Reviewing a nanobody design against peptide deformylase

The starting design was a 116-residue nanobody (VHH) with no settled position on its target, a peptide deformylase from Hyphomicrobiales. All structures and outcomes here were computed rather than measured, so every statement about binding is a prediction.

Target sequence: MELHYLTPQIRTATKNGKAARKVLGEDLARSFHSLIADMRGAMFLGEVPGKPIVQETGGTIWLNYPLGVSAVLEVEPIGAGDVDGNNWPNVHRVKILRILNNGAVLA

Starting nanobody sequence: QVQLVESGGGLVRTGGSLRLSCAASGSTSGIIATKWYRQAPGLQREWIATIFSNGNKYYASSVEGRFTGSRENEETVYLYLNNLEPEDTAVYYCEVFVRSHDRFYWGQGTQVTVSS

This is the structural model for those sequences.
């Protein structure tokens, strides 16, 4: 899939293993890059292994992918039209938003 | 239900090679990707490779260039381990996610031991 990035910080963490380890630590960086590999290799978001939690506010949808006990990767599915709880698996673009641990933004 | 069985582990010398296999059985339709992990004693499992049904392959930096994955068919994936070092000593696991089951499945692992 095509990946977009919310911030330069999350883009750097996605593309640079050393930078990710510095910000996230070894274990979380490894989990994060495993999930990024899944997203890059999948043709549609629904093919990405995992059980994301679907979040919705004001008609906007995003997904929380677990990265460990207390951390999540937030992503926004990007479609040609409106994306909802029924059609998000069919998108072929995502925006990598941020990594949270216990609710605190790490990147 | 899906059962995974890893095989092909063993004892090899530094610089040696092994071929691991991951065989899935049961309700295996809809396996999109097979992931390989390893776990050394006292450490967390380390992701090392992902092999997609479409042929795409991704590797952790620790093994890239030395390990190669290939898909034989929907149920069987190989991992070729080359230029093995003592630090590669671990139990090697495969994992699949089956979307229709909304569930991850793991094998029991196969031991790889690399002697100096």
């Amino acid at each position: 899939m095509e990946l977009h990035y919310l911030t330069p910080q999350i883009r750097t963490a996605t593309k640079n293993g050393k930078a990710a380890r510095k910000v996230l630590g070894e274990d979380l960086a490894r989990s994060f890059h495993s999930l990024i590999a899944d997203m890059r290799g999948a043709m549609f978001l629904g093919e990405v292994p995992g059980k994301p939690i679907v979040q919705e506010t004001g008609g906007t949808i995003w997904l929380n992918y677990p990265l460990g006990v207390s951390a999540v990767l937030e992503v926004e599915p990007i479609g040609a039209g409106d994306v909802d709880g029924n059609n998000w698996p069919n998108v072929h673009r995502v925006k990598i938003l941020r990594i949270l641990n216990n609710g605190a933004v790490l990147a | 239900q899906v059962q995974l069985v890893e095989s092909g582990g063993g004892l090899v010398r530094t610089g040696g090679s092994l071929r691991l296999s991951c065989a899935a059985s049961g309700s295996t339709s809809g396996i999109i990707a097979t992931k390989w992990y390893r776990q050394a004693p006292g450490l967390q499992r380390e992701w090392i490779a992902t092999i997609f049904s479409n042929g795409n392959k991704y590797y952790a930096s620790s093994v890239e260039g030395r390990f190669t994955g290939s898909r034989e068919n929907e149920e069987t994936v190989y991992l070729y381990l080359n230029n093995l070092e003592p630090e590669d000593t671990a139990v090697y696991y495969c994992e699949v996610f089956v979307r229709s089951h909304d569930r991850f499945y793991w094998g029991q692992g196969t031991q790889v031991t690399v002697s100096s």

Residues are numbered sequentially along each chain, not by an antibody scheme. Each trial made one or more substitutions in the template, meaning the best design up to that point, and was compared with it.

The first trial, Phe97Glu in CDR3, seemed to hurt predicted binding. It exchanged an aromatic ring for a negative charge, but neither version had a reliable position on the target, so no contact could explain the decline. The starting design remained the template.

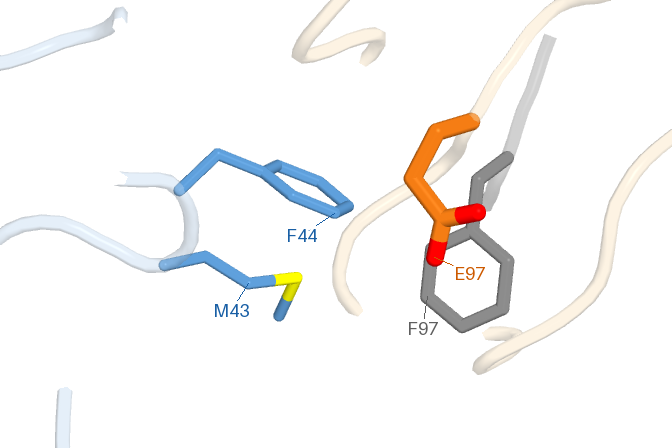
Phe97Glu near target Met43 and Phe44, with the old binder laid onto the new pose and, as in all close-ups, the old side chain gray, the new one orange and target residues blue. Only one of the repeated predictions is pictured each time, with dashes for its possible hydrogen bonds; some don't hold up in repeat predictions, and the text doesn't count them.

Phe52Asn+Asn54His+Arg99Phe was likely a setback for predicted binding and was dropped. It removed a ring from CDR2, altered a nearby polar residue and took a positive charge out of CDR3. The placement stayed uncertain, and the loss could not be assigned to any one substitution.

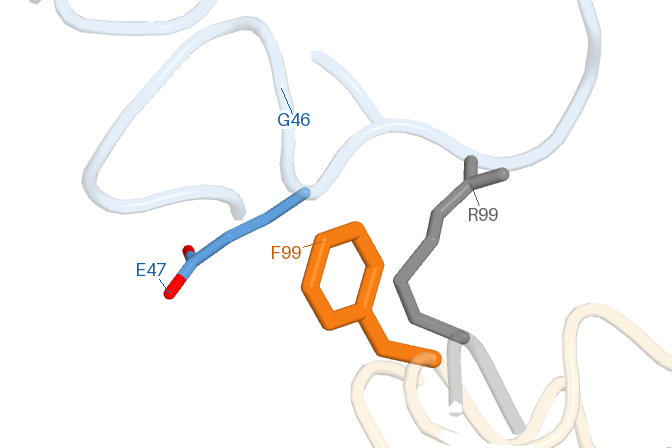
Arg99Phe near target Gly46 and Glu47, with the old binder laid onto the new pose.

The Lys35His variant, changed in CDR1, underperformed the template in predicted binding and was set aside. Histidine is shorter than lysine and mostly uncharged, but without a dependable pose there was no telling which difference mattered.

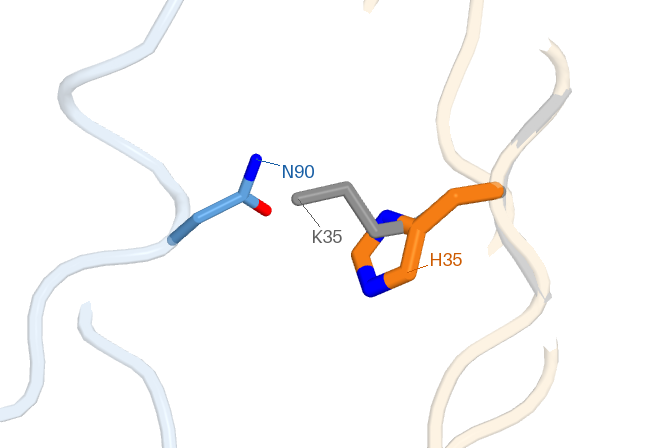
Lys35His near target Asn90, with the old binder laid onto the new pose.

Arg99Gln appeared to weaken predicted binding and was not kept. Glutamine left this CDR3 position polar while giving up arginine's charge and some of its reach. Again the model could not place either binder with confidence.

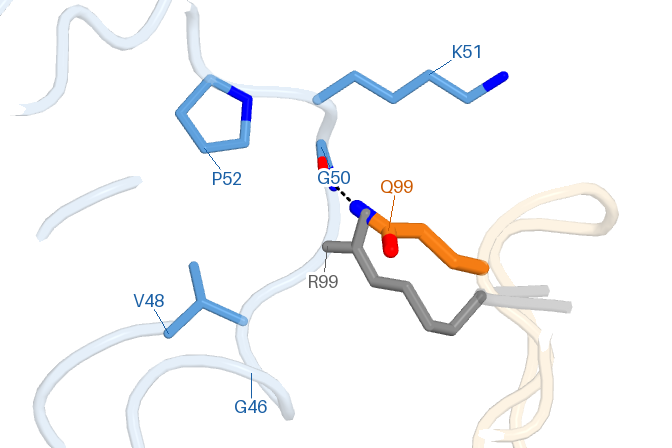
Arg99Gln with target Gly46, Val48, Gly50, Lys51 and Pro52.

Val98Ile was likely an improvement in modelled binding and became the template. The nanobody now took up a defined position, yet Ile98 itself made no consistent contact with the target. The extra carbon may have helped support CDR3 from within the binder, though the contacts did not establish a cause.

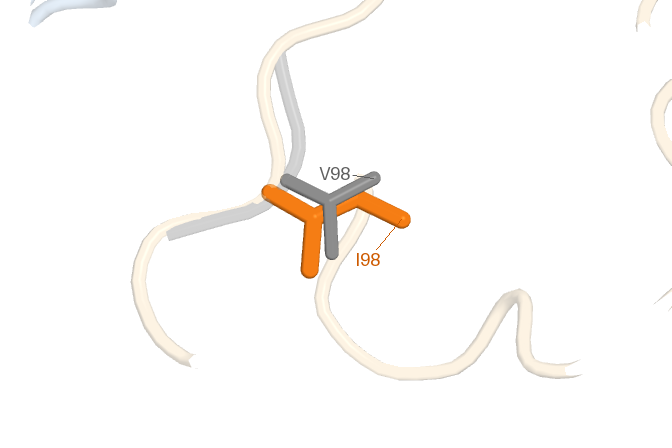
Val98Ile, with no target residue close enough to be drawn.

The Arg103Lys variant's predicted binding paralleled the template's, and Arg103 was retained. The arginine had no regular partner on the target, and the lysine only grazed target Lys51. This CDR3 position seemed to lie at the margin of the interface, where either basic side chain would do.

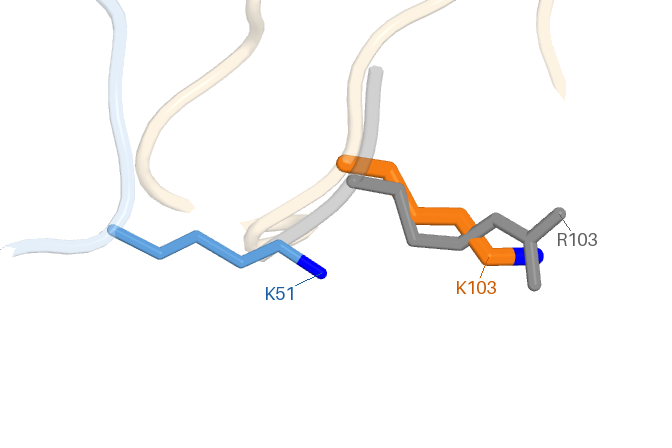
Arg103Lys with target Lys51.

Phe97Thr seemed to hurt predicted binding badly and was discarded. In the template, Phe97 lay against the target loop of Pro49, Gly50 and Lys51, and with threonine the defined pose disappeared. Proline and glycine offer a shallow surface that a broad ring can cover. A small polar side chain probably could not, a reading also consistent with the earlier glutamate result.

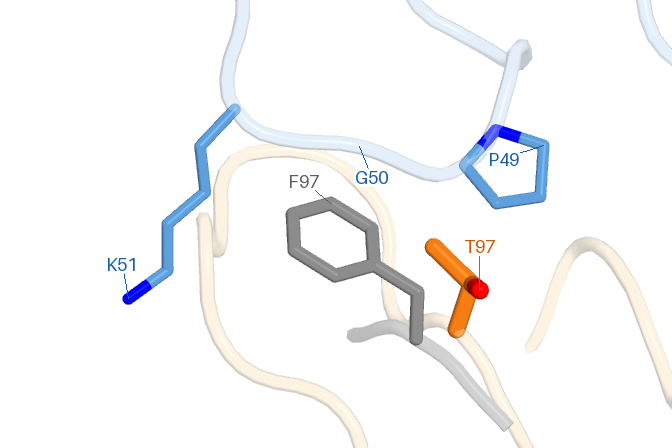
Phe97Thr with target Pro49, Gly50 and Lys51, the variant laid onto the earlier design's pose.

Ile32Arg in CDR1 was likely a large improvement in predicted binding and became the template. Both side chains rested against target Glu47. Arginine's charge should suit that acidic neighbor, but no salt bridge appeared, and the new contacts arose elsewhere. Binder Thr50 gained a hydrogen bond to target Asp38, binder Asn56 met target Gly41, and binder Arg99 settled against target Gly46. The substitution may have seated the whole binding face more closely.

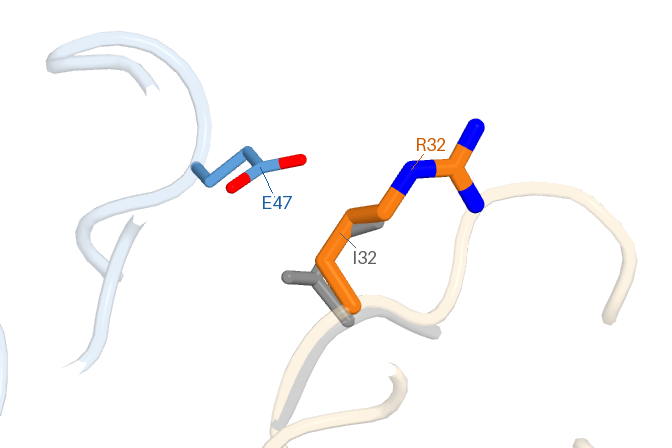
Ile32Arg with target Glu47.

The Asn54Gln variant fell short of the template in computed binding, so Asn54 stayed. Glutamine preserved the hydrogen bond to the backbone of target Gly41, but its CDR2 neighbors suffered. Thr50 lost its bond to target Asp38, and Asn56 lost both its bond and its packing at Gly41. The longer side chain probably held the loop slightly away from the target.

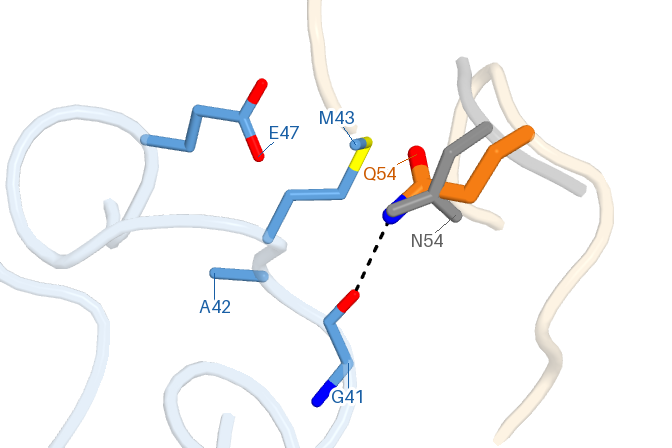
Asn54Gln with target Gly41, Ala42, Met43 and Glu47.

Arg32His+Tyr58Ala+Phe104Tyr seemed to help predicted binding, and all three substitutions were carried forward. His32 kept the contact with target Glu47, suggesting that a full positive charge was not essential there. In CDR2, Tyr58 had covered target Ala37, Arg40 and Gly41, whereas Ala58 only brushed Ala37. In CDR3, Phe104 had lain on target Pro49 and Gly50, while Tyr104 lay on Lys51. Binder Ala33 also gained contact with target Pro49, and binder Glu46 parted from target Arg30. No substitution could be credited alone, but the design evidently could spare the large ring at position 58.

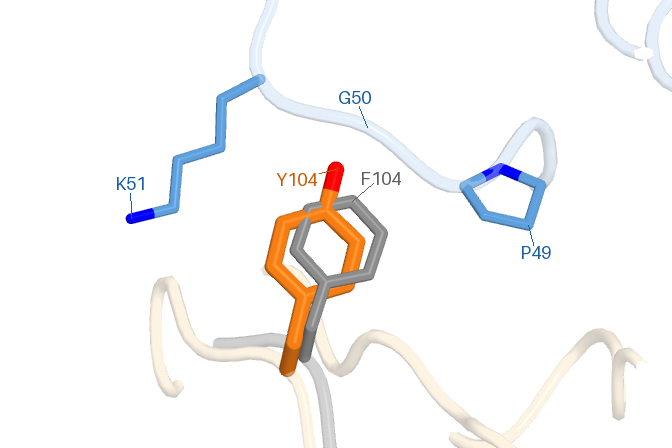
Phe104Tyr with target Pro49, Gly50 and Lys51.

Ala33Ser+Phe52Pro+Asp102Tyr was likely a severe setback for modelled binding and was dropped. In the template, Ala33 touched target Pro49, Phe52 covered target Asp38, Gly41 and Ala42, and Asp102 lay against target Lys51, bonding to it through its own backbone. The variant had no reliable placement. Proline both removed an aromatic surface and constrained the CDR2 backbone, making it a plausible cause, but the other substitutions could also have contributed.

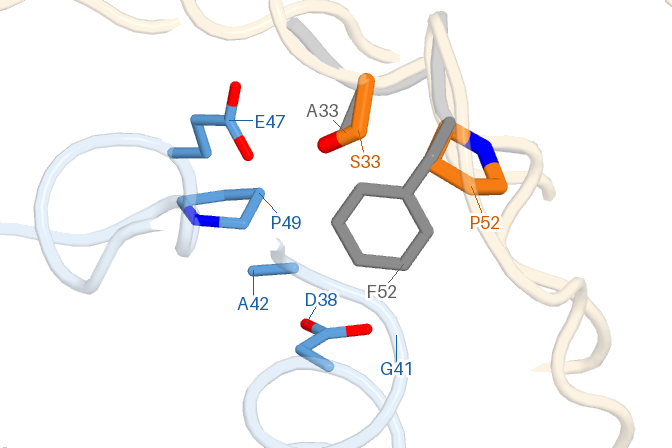
Phe52Pro and Ala33Ser with target Asp38, Gly41, Ala42, Glu47 and Pro49, the variant laid onto the earlier design's pose.

The Arg99Lys variant's predicted binding fell far below the template's, and Arg99 stayed. The arginine had hydrogen bonded to the backbone of target Gly46, Val48 and Gly50. Lysine still lay against Gly46 but kept only the bond to Gly50. Nearby, binder Asp102 traded its backbone bond to target Lys51 for a salt bridge, and binder Tyr104 lost contact with that lysine. Charge alone was apparently not enough. Arginine's broad guanidinium group can donate hydrogen bonds in several directions across a loop, which neither lysine nor the earlier glutamine could be expected to match.

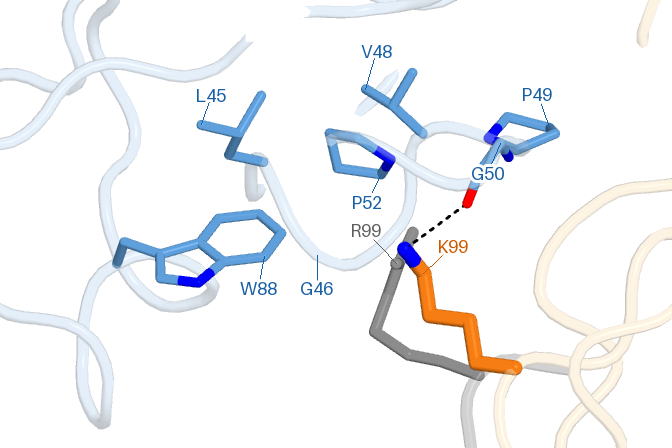
Arg99Lys with target Leu45, Gly46, Val48, Pro49, Gly50, Pro52 and Trp88.

Phe52Tyr seemed to harm predicted binding greatly and was not adopted. The tyrosine made new hydrogen bonds to target Asp38 and to the backbone of Ala37 and Asp38, but no longer lay on Ala42. Binder Thr50 lost its own bond to Asp38, Ala33 left target Pro49, and framework Trp47 left target Ala37, although binder Glu46 regained target Arg30. Accommodating the hydroxyl probably shifted a closely fitted surface, costing more than the new bonds returned.

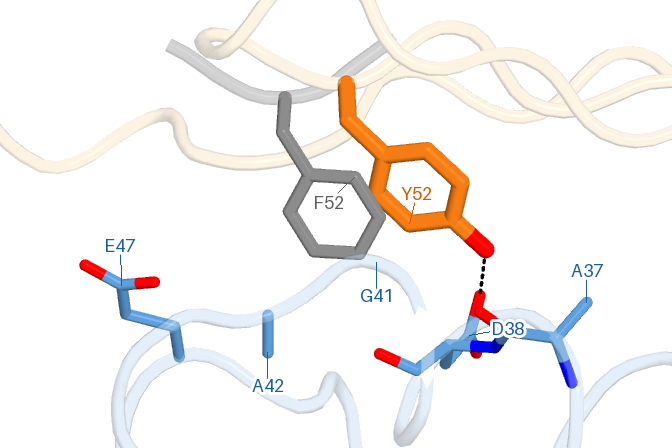
Phe52Tyr with target Ala37, Asp38, Gly41, Ala42 and Glu47.

Lys35Leu was likely a major setback for predicted binding and was discarded. Lys35 had formed a salt bridge with target Asp38, hydrogen bonded to Ser34 and rested against Pro49. With leucine the nanobody adopted a different pose, in which the new side chain touched target Phe44. The long, charged lysine probably fixed the binder's position on the target helix, a role that leucine, like histidine before it, was poorly equipped to fill.

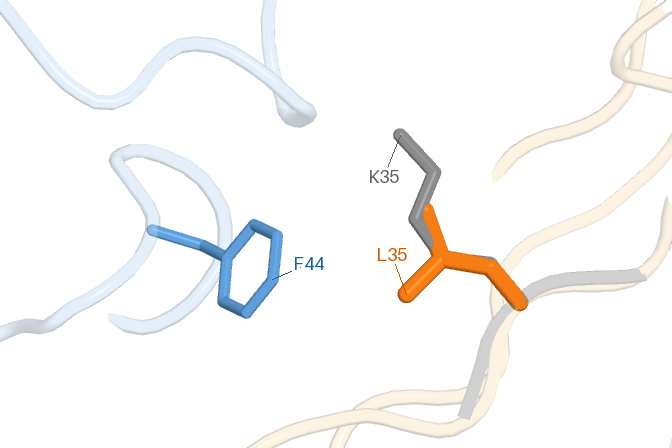
Lys35Leu with target Phe44, the old binder laid onto the new pose.

The Phe52Met variant underperformed the template in predicted binding, though by less than the tyrosine variant, and Phe52 stayed. Methionine kept contact with target Gly41 and Ala42 but not Asp38. Binder Asn54 also lost contact with target Met43, while binder Glu46 picked up target Arg30. A flexible nonpolar chain appeared to replace only part of what the flat ring provided.

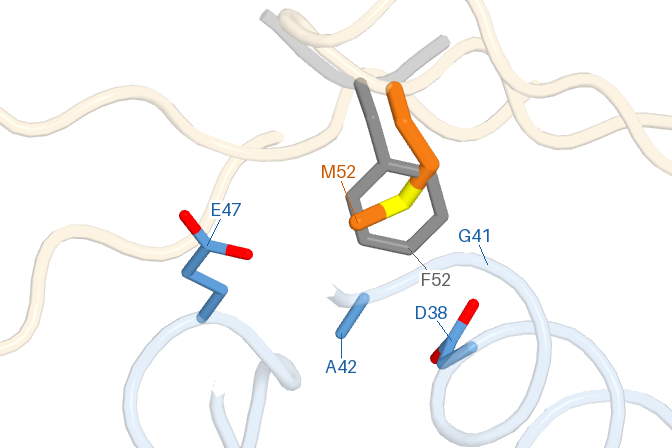
Phe52Met with target Asp38, Gly41, Ala42 and Glu47.

Ala58Gly seemed not to matter for predicted binding, and the template was unchanged. The faint contact with target Ala37 vanished, while binder Thr50 added packing against target Asp38. The alanine's methyl group apparently contributed little.

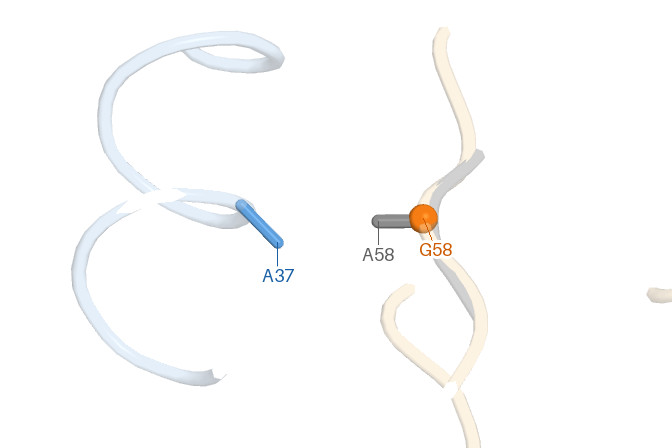
Ala58Gly with target Ala37.

Asp102Asn was likely a wash for computed binding, and Asp102 was retained. Both residues lay against target Lys51 and hydrogen bonded to it through their own backbone. That bond does not require a charged side chain, which may explain why a neutral residue of similar shape served as well.

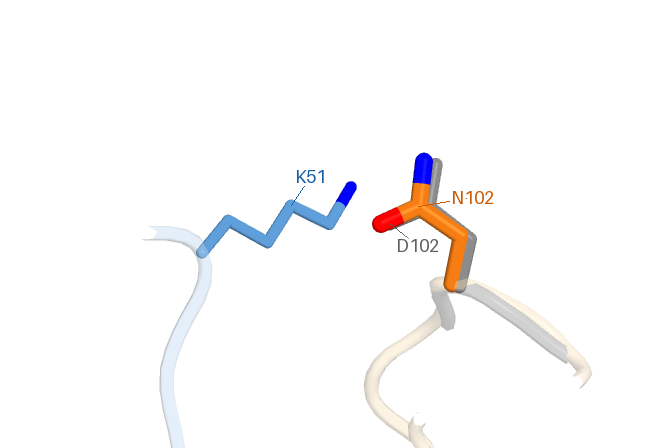
Asp102Asn with target Lys51.

The Asn56Ile variant's predicted binding was far poorer than the template's, and it was dropped. Asn56 had sat against target Gly41 and hydrogen bonded to its backbone, whereas the isoleucine variant had no dependable pose. A branched nonpolar side chain cannot make that bond, and it may also have crowded the close approach that glycine allows.

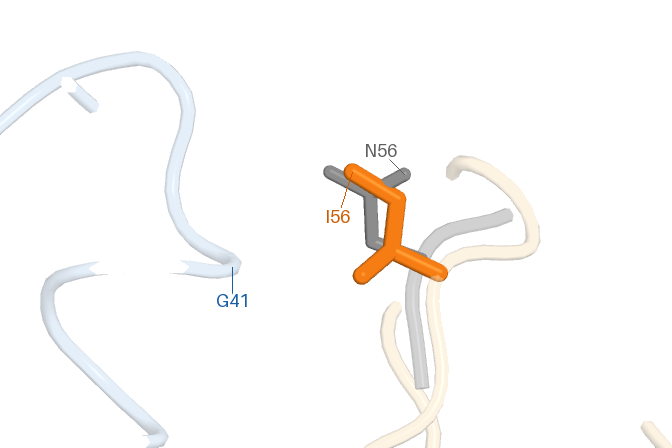
Asn56Ile with target Gly41.

The best design overall was the one produced by Arg32His+Tyr58Ala+Phe104Tyr. Relative to the start it carried Ile32His+Tyr58Ala+Val98Ile+Phe104Tyr, with far better predicted binding and a confidently modelled interface.

Final nanobody sequence: QVQLVESGGGLVRTGGSLRLSCAASGSTSGIHATKWYRQAPGLQREWIATIFSNGNKAYASSVEGRFTGSRENEETVYLYLNNLEPEDTAVYYCEVFIRSHDRYYWGQGTQVTVSS

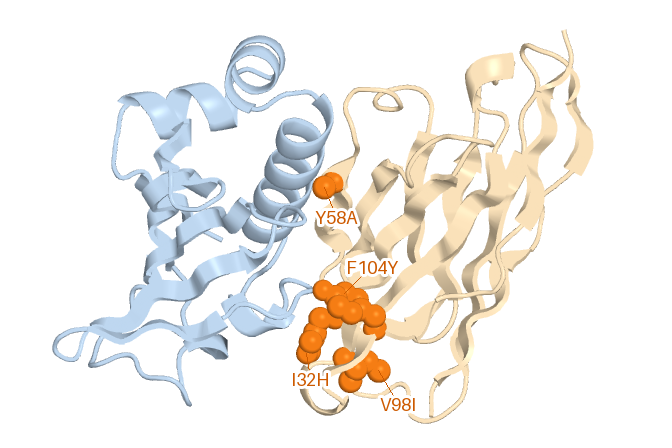
The whole final complex, with the target pale blue, the binder pale orange and the side chains that differ from the start as orange spheres.

The predictions favor a binder that covers both the target helix running through Ser34, Ala37, Asp38 and Gly41 and the loop from Val48 to Lys51. Along the helix, they favor lysine at binder position 35 to pair with Asp38, supported by Thr50 and framework Trp47. Around target Gly41, they favor phenylalanine at binder position 52 and short asparagine side chains at 54 and 56 to bond with the exposed backbone.

At the target loop, the predictions favor phenylalanine at binder position 97 and arginine at 99, whose hydrogen bonds gather the backbone from Gly46 to Gly50. Binder Ala33 and Tyr104 rest against target Pro49 and Lys51 respectively, though neither was tested alone. Beside target Glu47, binder position 32 did better with arginine than isoleucine and also accommodated histidine. Isoleucine was preferred to valine at 98 despite making no steady contact. Positions 58, 102 and 103 tolerated conservative changes.

The predictions argue against removing the charge at binder position 35, losing the ring at 52 or 97, adding a hydroxyl at 52, lengthening the side chain at 54, making 56 nonpolar, or treating lysine as a stand-in for arginine at 99. They favor a close fit to this target's backbone, and a new hydrogen bond or salt bridge did not pay off where it came at the expense of that fit.